Biochemist: The target, NrdH-redoxin from Thalassomonas, offers a strand with backbone groups to satisfy, bulky side chains to cover and charged helical surface nearby. How does a minibinder accommodate all that?

Target: MNKSLVNSSLYLTAIALITLWSYNAQADERIHARGTYGNYSSFGVTDDLPVVVYTASWCDACTELMAFLQQQKVAFKAVDIGKDPAAARLLKAKHLRSLPVIIIKNTLLQGFSKSTVTRKLRELKPGKL

Starting binder: QDLEFYLPKGDDGEANLRIVKVSKNPNAEIEFFVREVTVDGKTYVIVDLTVYDGDDVTRREYVYELTKNGLKLVLMRYEDSNGNVHEIPYDVQ

Modelled complex:
Amino acid sequence: MNKSLVNSSLYLTAIALITLWSYNAQADERIHARGTYGNYSSFGVTDDLPVVVYTASWCDACTELMAFLQQQKVAFKAVDIGKDPAAARLLKAKHLRSLPVIIIKNTLLQGFSKSTVTRKLRELKPGKL
Amino acid sequence: QDLEFYLPKGDDGEANLRIVKVSKNPNAEIEFFVREVTVDGKTYVIVDLTVYDGDDVTRREYVYELTKNGLKLVLMRYEDSNGNVHEIPYDVQ
Repeated sequence: MNKSLVNSSLYLTAIALITLWSYNAQADERIHARGTYGNYSSFGVTDDLPVVVYTASWCDACTELMAFLQQQKVAFKAVDIGKDPAAARLLKAKHLRSLPVIIIKNTLLQGFSKSTVTRKLRELKPGKL
Repeated sequence: QDLEFYLPKGDDGEANLRIVKVSKNPNAEIEFFVREVTVDGKTYVIVDLTVYDGDDVTRREYVYELTKNGLKLVLMRYEDSNGNVHEIPYDVQ
């Protein structure tokens, strides 16, 4: 093993312990963002309607998200997967298991984080929706 | 191509984290997972990226230490499309 790999192994061990420990050993962990960047026109996003949310009636976080978007005066489309089997199949095919699924232009977020959504909405400013 | 994250920094507002040149392909899909982990009173921000560029899948992991002066990159790990992993330690404190 060369000297570069030995030095990397020290930092890899520290990183592995941090990530493994936080995942398996109840370290204090906060998730700031989880999602993808890409083209989400298949989810219903257009230039005129850049915010689309996938929801279900049983999803408390979805209700909170929609109330937040309304408070922020953001125009959005809500897709209820309980009433739209094609939407439910789309999420399943994309392995999107957490609701809400939030699309803002080219960003897809899983789960509602008020701070993350707020920051992504700033990128739409001045968002005349 | 570039990714930008704004992270809460306790009572001191926001820490801006910008990761440049993630992909040259504007059609590449980029999966991201950003988390904060506190271990023994030290806080780290971990950014995991997976880039899907056609059949090429590459992965990057950035580890930042949260200091009173902001985020300091301490490790970057890169996995190329063949599965080879390259690790680059930065600024050990």

Structural biologist: It starts by pairing its third strand with the target's backbone between Asp28 and Tyr37. All structures and binding outcomes here are computed, not measured. Each trial mutates the baseline, the best binder so far.

Biochemist: Take Glu36Tyr, in that strand. The glutamate pairs with target Arg30 through the backbone and hydrogen-bonds to target His32.

Structural biologist: Computed binding is essentially unchanged, so the baseline stays. In a shifted pose, tyrosine lies against both residues and keeps the backbone pairing, but loses the His32 hydrogen bond. The added contact may offset the losses.

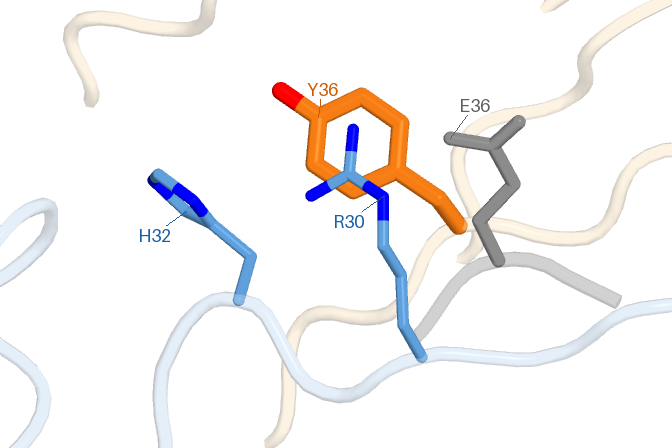
Binder Glu36Tyr with target Arg30 and His32; in close-ups the old side chain is gray, the new one orange and target residues blue. Each close-up shows one of several predicted models, with close polar atoms joined by dashes; the text goes by what most predictions agree on, which may be fewer bonds.

Biochemist: What about Glu14Asp? This loop glutamate forms salt bridges with target Arg119 and Arg122.

Structural biologist: Computed binding goes down. Aspartate keeps only the Arg119 bridge. Being a methylene shorter, it probably cannot reach both arginines.

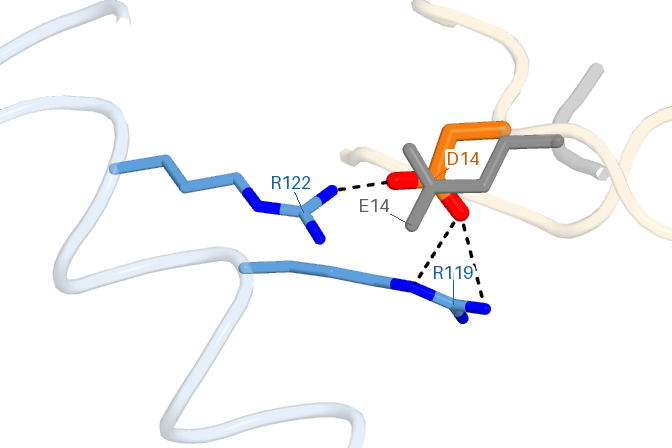
Binder Glu14Asp with target Arg119 and Arg122.

Biochemist: And Phe32Tyr with Glu87His? Phe32, in the third strand, lies across target Ala33 through Thr36, Thr107 and Leu109, and pairs with Gly35. Glu87, in the seventh, touches target Leu12.

Structural biologist: The calculation disfavors the pair and gives no reliable placement. A hydroxyl might fit poorly in the phenylalanine's niche, but either mutation could be responsible.

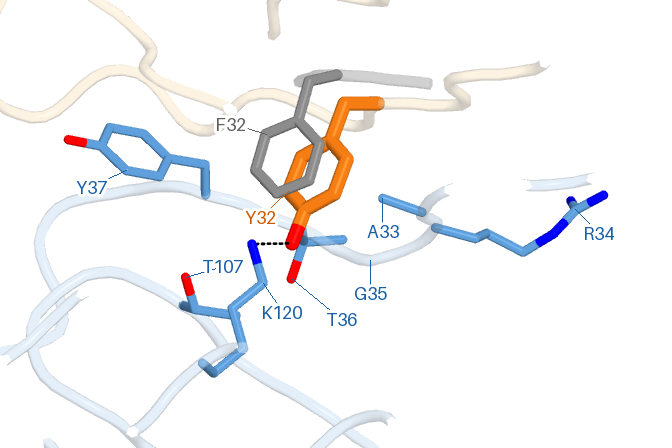
Binder Phe32Tyr with target Ala33 through Tyr37, Thr107 and Lys120.

Biochemist: How do Ala28Val and Glu31Ile fare? Loop residue Ala28 grazes target Tyr37, and Glu31, in the third strand, rests on target Thr36.

Structural biologist: Computed binding goes down sharply. The arrangement is too uncertain for contacts to explain why, or to separate the mutations.

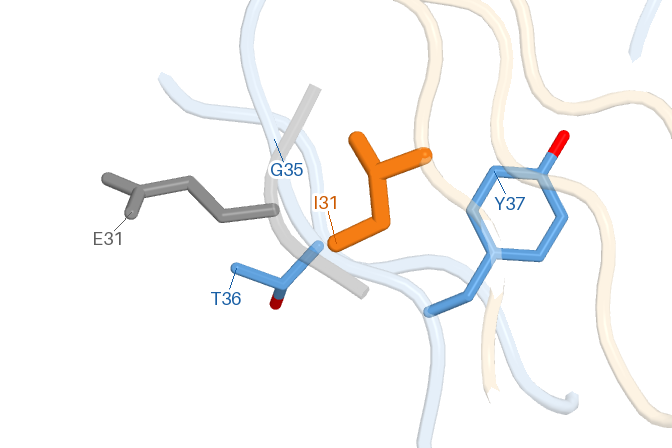
Binder Glu31Ile, laid onto the earlier pose, with target Gly35, Thr36 and Tyr37.

Biochemist: Consider Glu29Lys with Leu75Ile. Glu29, in the third strand, touches target Thr36 and hydrogen-bonds to Tyr40. Leu75, in the sixth, meets target Tyr11 and Ile15.

Structural biologist: This combination is disfavored by the calculation. Lysine still touches Thr36 but loses the hydrogen bond, while isoleucine trades both partners for target Ala14. Losing either the acceptor or the hydrophobic fit could be the cost.

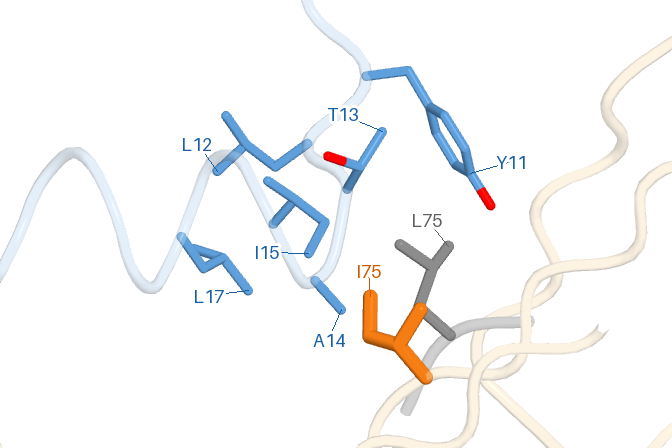
Binder Leu75Ile with target Tyr11 through Ile15 and Leu17.

Biochemist: What happens with Ala15Ile? This second-strand alanine has no lasting contact with the target.

Structural biologist: Computed binding goes up greatly, making this the baseline. Isoleucine lies against target His32 and hydrogen-bonds to it through the backbone. The binder repositions, so its Asn16, Leu17 and Arg18 engage target Arg119, Lys120 and Glu123 respectively, while its Leu3, Tyr6 and Leu7 lose contacts. A branched, strand-favoring side chain may help bring the second strand into the interface.

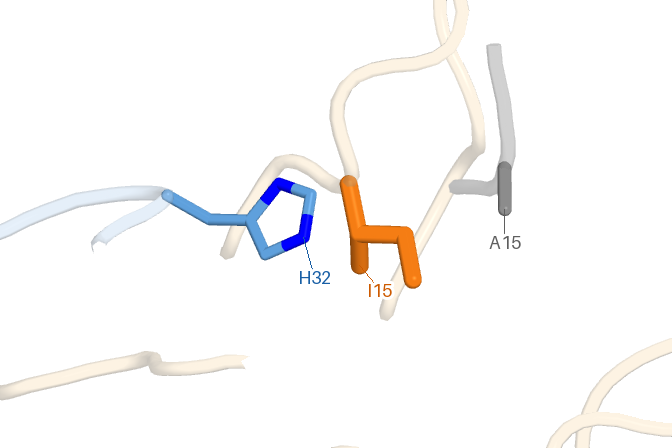
Binder Ala15Ile with target His32, the old binder laid onto the new pose.

Biochemist: Then Glu14Tyr with Asn16Ser? Glu14 now hydrogen-bonds to target Ser115 and bridges to Arg119. Asn16 touches that arginine and hydrogen-bonds to target Glu123.

Structural biologist: The calculation strongly disfavors them. Tyrosine touches Arg119 without a salt bridge, and serine disengages. The binder moves, losing the contact of its Ile15 with target His32 and of its Leu17 with target Lys120. The original polar pair plausibly steadies the second strand.

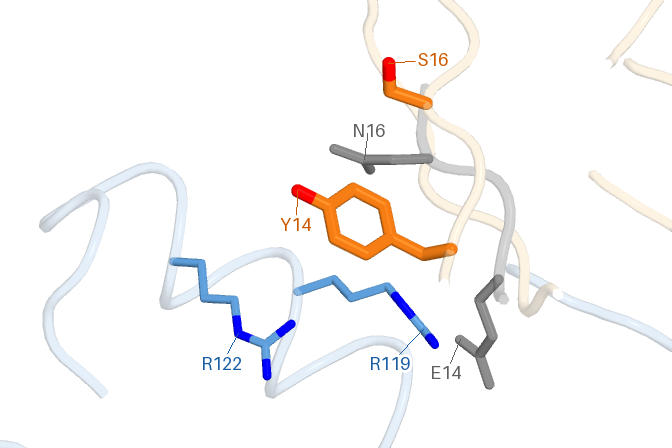
Binder Glu14Tyr and Asn16Ser with target Arg119 and Arg122, the old binder laid onto the new pose.

Biochemist: What of Val22Ala with Ile30Val? Val22, in a loop, rests on target Tyr37, and third-strand Ile30 pairs with its backbone.

Structural biologist: Computed binding goes up, and both enter the baseline. Ala22 keeps its contact, Val30 adds close contact to its pairing, and binder Val20 gains a backbone hydrogen bond to Tyr37. Smaller side chains may let the tyrosine settle closer, though neither mutation is tested alone. The gain comes despite binder Glu14 losing its bridge to target Arg119.

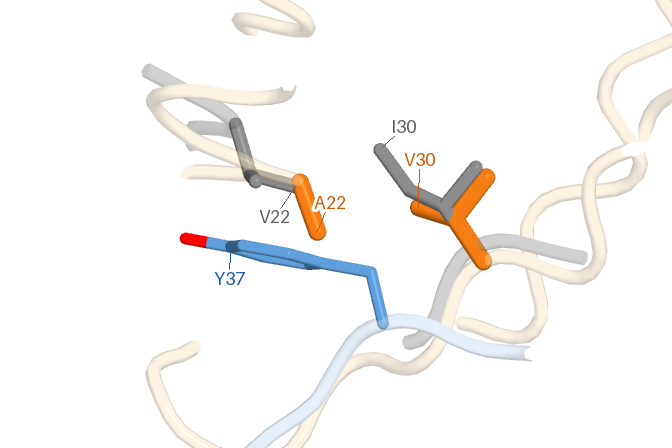
Binder Ile30Val and Val22Ala with target Tyr37.

Biochemist: And Val20Thr with Glu79Arg? Second-strand Val20 makes that bond to target Tyr37, while sixth-strand Glu79 only brushes target Trp21.

Structural biologist: Computed binding drops steeply. Neither replacement holds a contact. In the altered pose, binder Ile19 leaves target Tyr37, and binder Glu14 loses a salt bridge with target Arg30. Added polarity at position 20 may unsettle the strand, but the charge reversal could also matter.

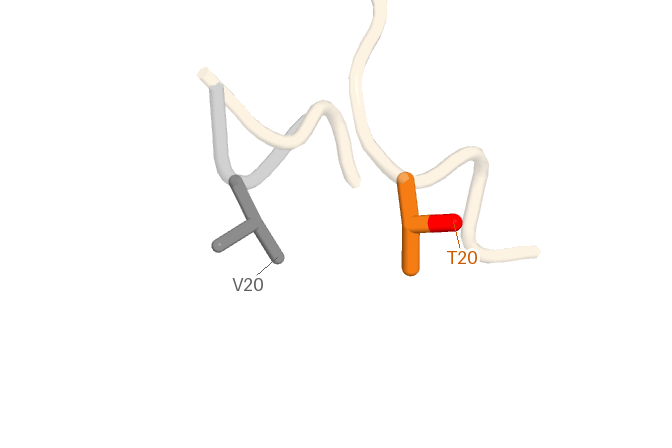
Binder Val20Thr, with the old binder laid onto the new pose.

Biochemist: How about Gly10Glu? That loop glycine makes no persistent target contact.

Structural biologist: It is heavily disfavored by the calculation. Glutamate finds no partner either, but the binder reorients, losing its links from Glu14, Leu17 and Ile19 to target Arg30, Lys120 and Tyr37. Binder Glu4 also approaches the like-charged target Glu123. Perhaps the loop needs a backbone shape that glycine adopts easily.

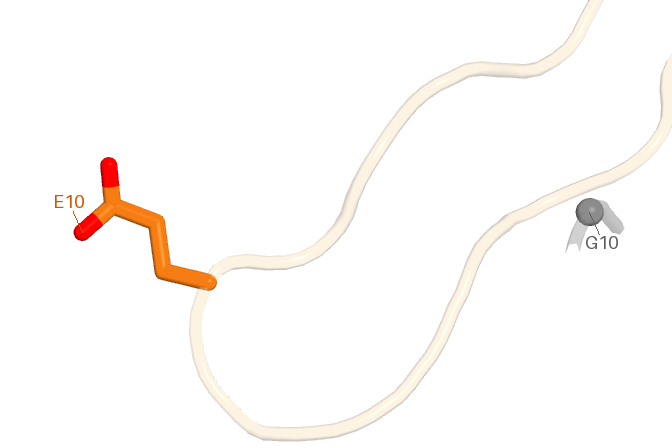
Binder Gly10Glu, with the old binder laid onto the new pose.

Biochemist: Take Val74Thr with Leu75Phe, in the sixth strand. Val74 contacts target Ile15, and Leu75 now just skims target Leu12 and Ile15.

Structural biologist: The calculation favors this pair, which becomes the baseline. Threonine lets go, phenylalanine settles against target Ile15, and binder Glu14 gains contact with target His32. The ring may cover that hydrophobic helix surface better, although the credit cannot be divided.

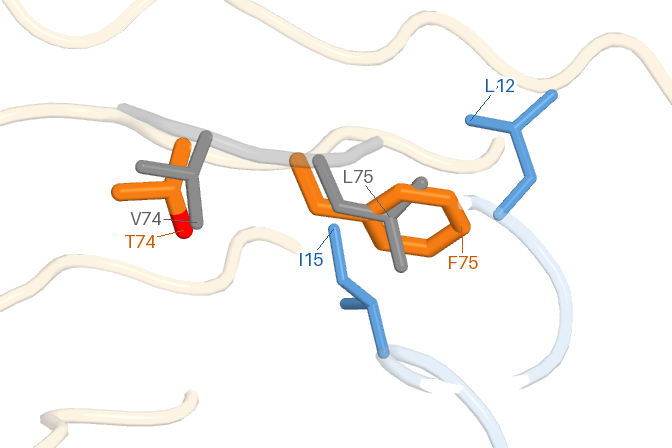
Binder Leu75Phe and Val74Thr with target Leu12 and Ile15.

Biochemist: What about Val20Tyr with Phe32Tyr? Val20 still bonds to target Tyr37, and Phe32 covers target Ala33 through Thr36 and Thr107.

Structural biologist: Computed binding goes down a long way, with no trustworthy docking. Both trials containing Phe32Tyr lose, which casts suspicion on the hydroxyl, but each includes another mutation.

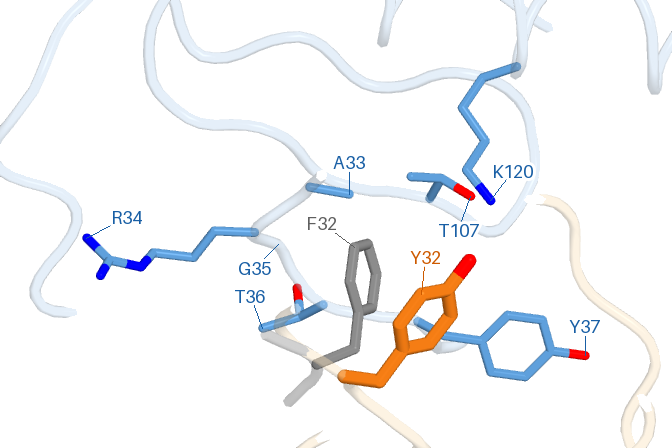
Binder Phe32Tyr, laid onto the earlier pose, with target Ala33 through Tyr37, Thr107 and Lys120.

Biochemist: And Val39Lys with Pro89Glu? Third-strand Val39 grazes target Ala27, while seventh-strand Pro89 has no regular partner.

Structural biologist: Computed binding holds about level, and neither is kept. Lysine lies against target Trp21, and glutamate brushes target Ser4. These peripheral positions seem to tolerate charge.

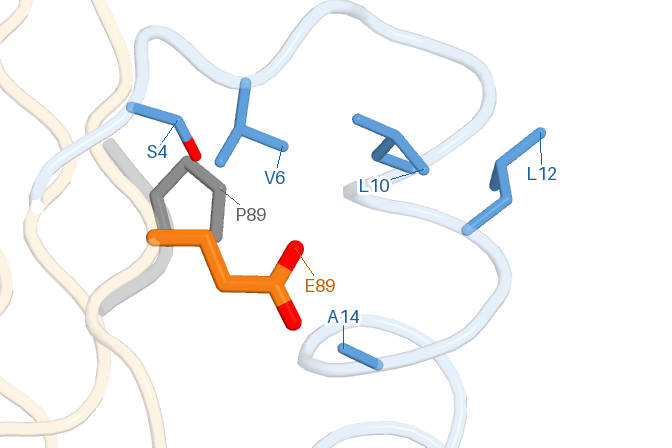
Binder Pro89Glu with target Ser4, Val6, Leu10, Leu12 and Ala14.

Biochemist: Consider Ile15His with Ala28Leu. Binder Ile15 now only lightly meets target His32, and Ala28 skims target Tyr37 and Gly38.

Structural biologist: The calculation disfavors them by a wide margin. Histidine touches and hydrogen-bonds to target His32, while leucine stays marginal, also brushing target Asn39. However, binder Val20 loses its bond to target Tyr37, and binder Glu29 leaves target Thr36. Bulk at position 28 may disturb that end of the interface, consistent with the valine trial, but neither case isolates it.

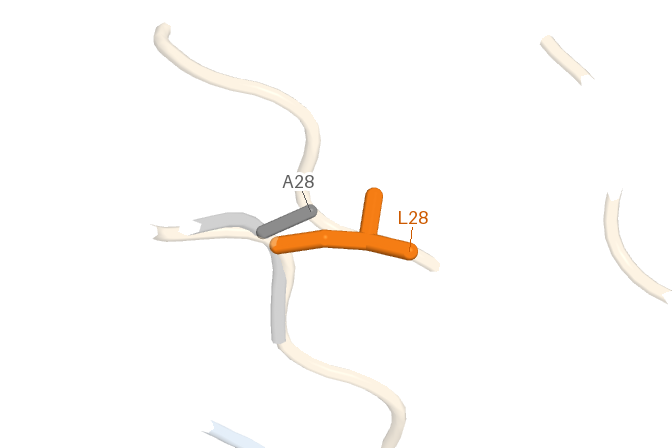
Close-up of binder Ala28Leu.

Biochemist: What does Lys21Phe do? This second-strand lysine has only glancing contact with target Tyr37.

Structural biologist: Computed binding falls sharply, and the model cannot place the binder reliably. So faint an original contact does not explain the loss.

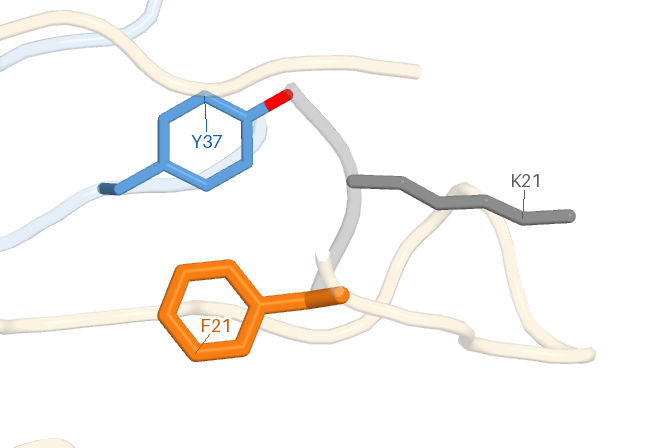
Binder Lys21Phe, laid onto the earlier pose, with target Tyr37.

Biochemist: And Phe32Pro? The phenylalanine still covers the target strand and Thr107, pairing with Gly35.

Structural biologist: It is strongly disfavored by the calculation, with no dependable bound arrangement. Proline removes both the aromatic ring and the backbone NH, so it probably spoils side-chain fit and strand pairing together.

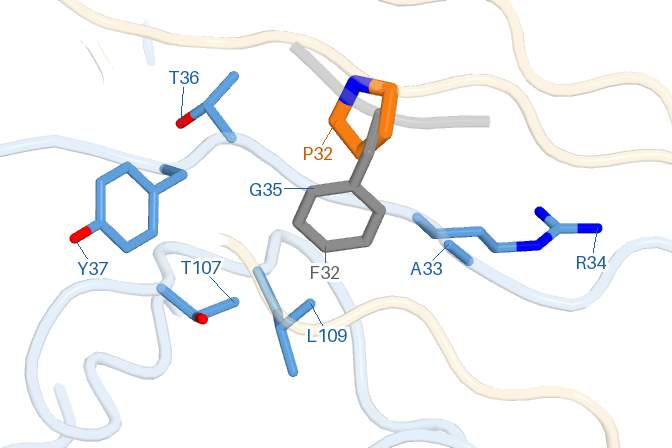
Binder Phe32Pro with target Ala33 through Tyr37, Thr107 and Leu109.

Biochemist: Which design comes out best overall?

Structural biologist: The one carrying Ala15Ile, Val22Ala, Ile30Val, Val74Thr and Leu75Phe. Its computed binding is far above the start's, and its interface is confidently predicted.

Final binder: QDLEFYLPKGDDGEINLRIVKASKNPNAEVEFFVREVTVDGKTYVIVDLTVYDGDDVTRREYVYELTKNGLKLTFMRYEDSNGNVHEIPYDVQ

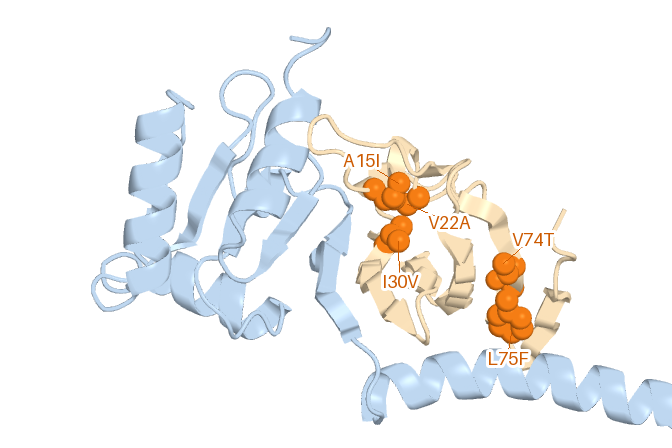
The final complex, with the target pale blue, the binder pale orange and side chains that differ from the start as orange spheres.

Biochemist: So what does this target want from a binder?

Structural biologist: The predictions favor a paired strand, with binder positions 30, 32, 34, 36 and 38 hydrogen-bonding to the target backbone from Tyr37 to Asp28, and phenylalanine at 32. They favor isoleucine at 15, apparently helping binder residues 16 to 18 reach the helix bearing target Arg119, Lys120 and Glu123. Around target Tyr37, they favor compact nonpolar residues at binder 20, 22 and 30. Over target Ile15, they favor binder Phe75, in combination with Thr74.

The preferred design also places binder Glu14 and Glu36 by target Arg30, Asp12 by target Arg119, and Glu29 as an acceptor for target Thr36 and Tyr40. The predictions argue against proline at binder 32, aspartate at 14, glutamate for Gly10 and phenylalanine for Lys21. Tyrosine at 32, larger residues at 28 and replacements for Val20 also look risky, though that evidence comes only from paired mutations.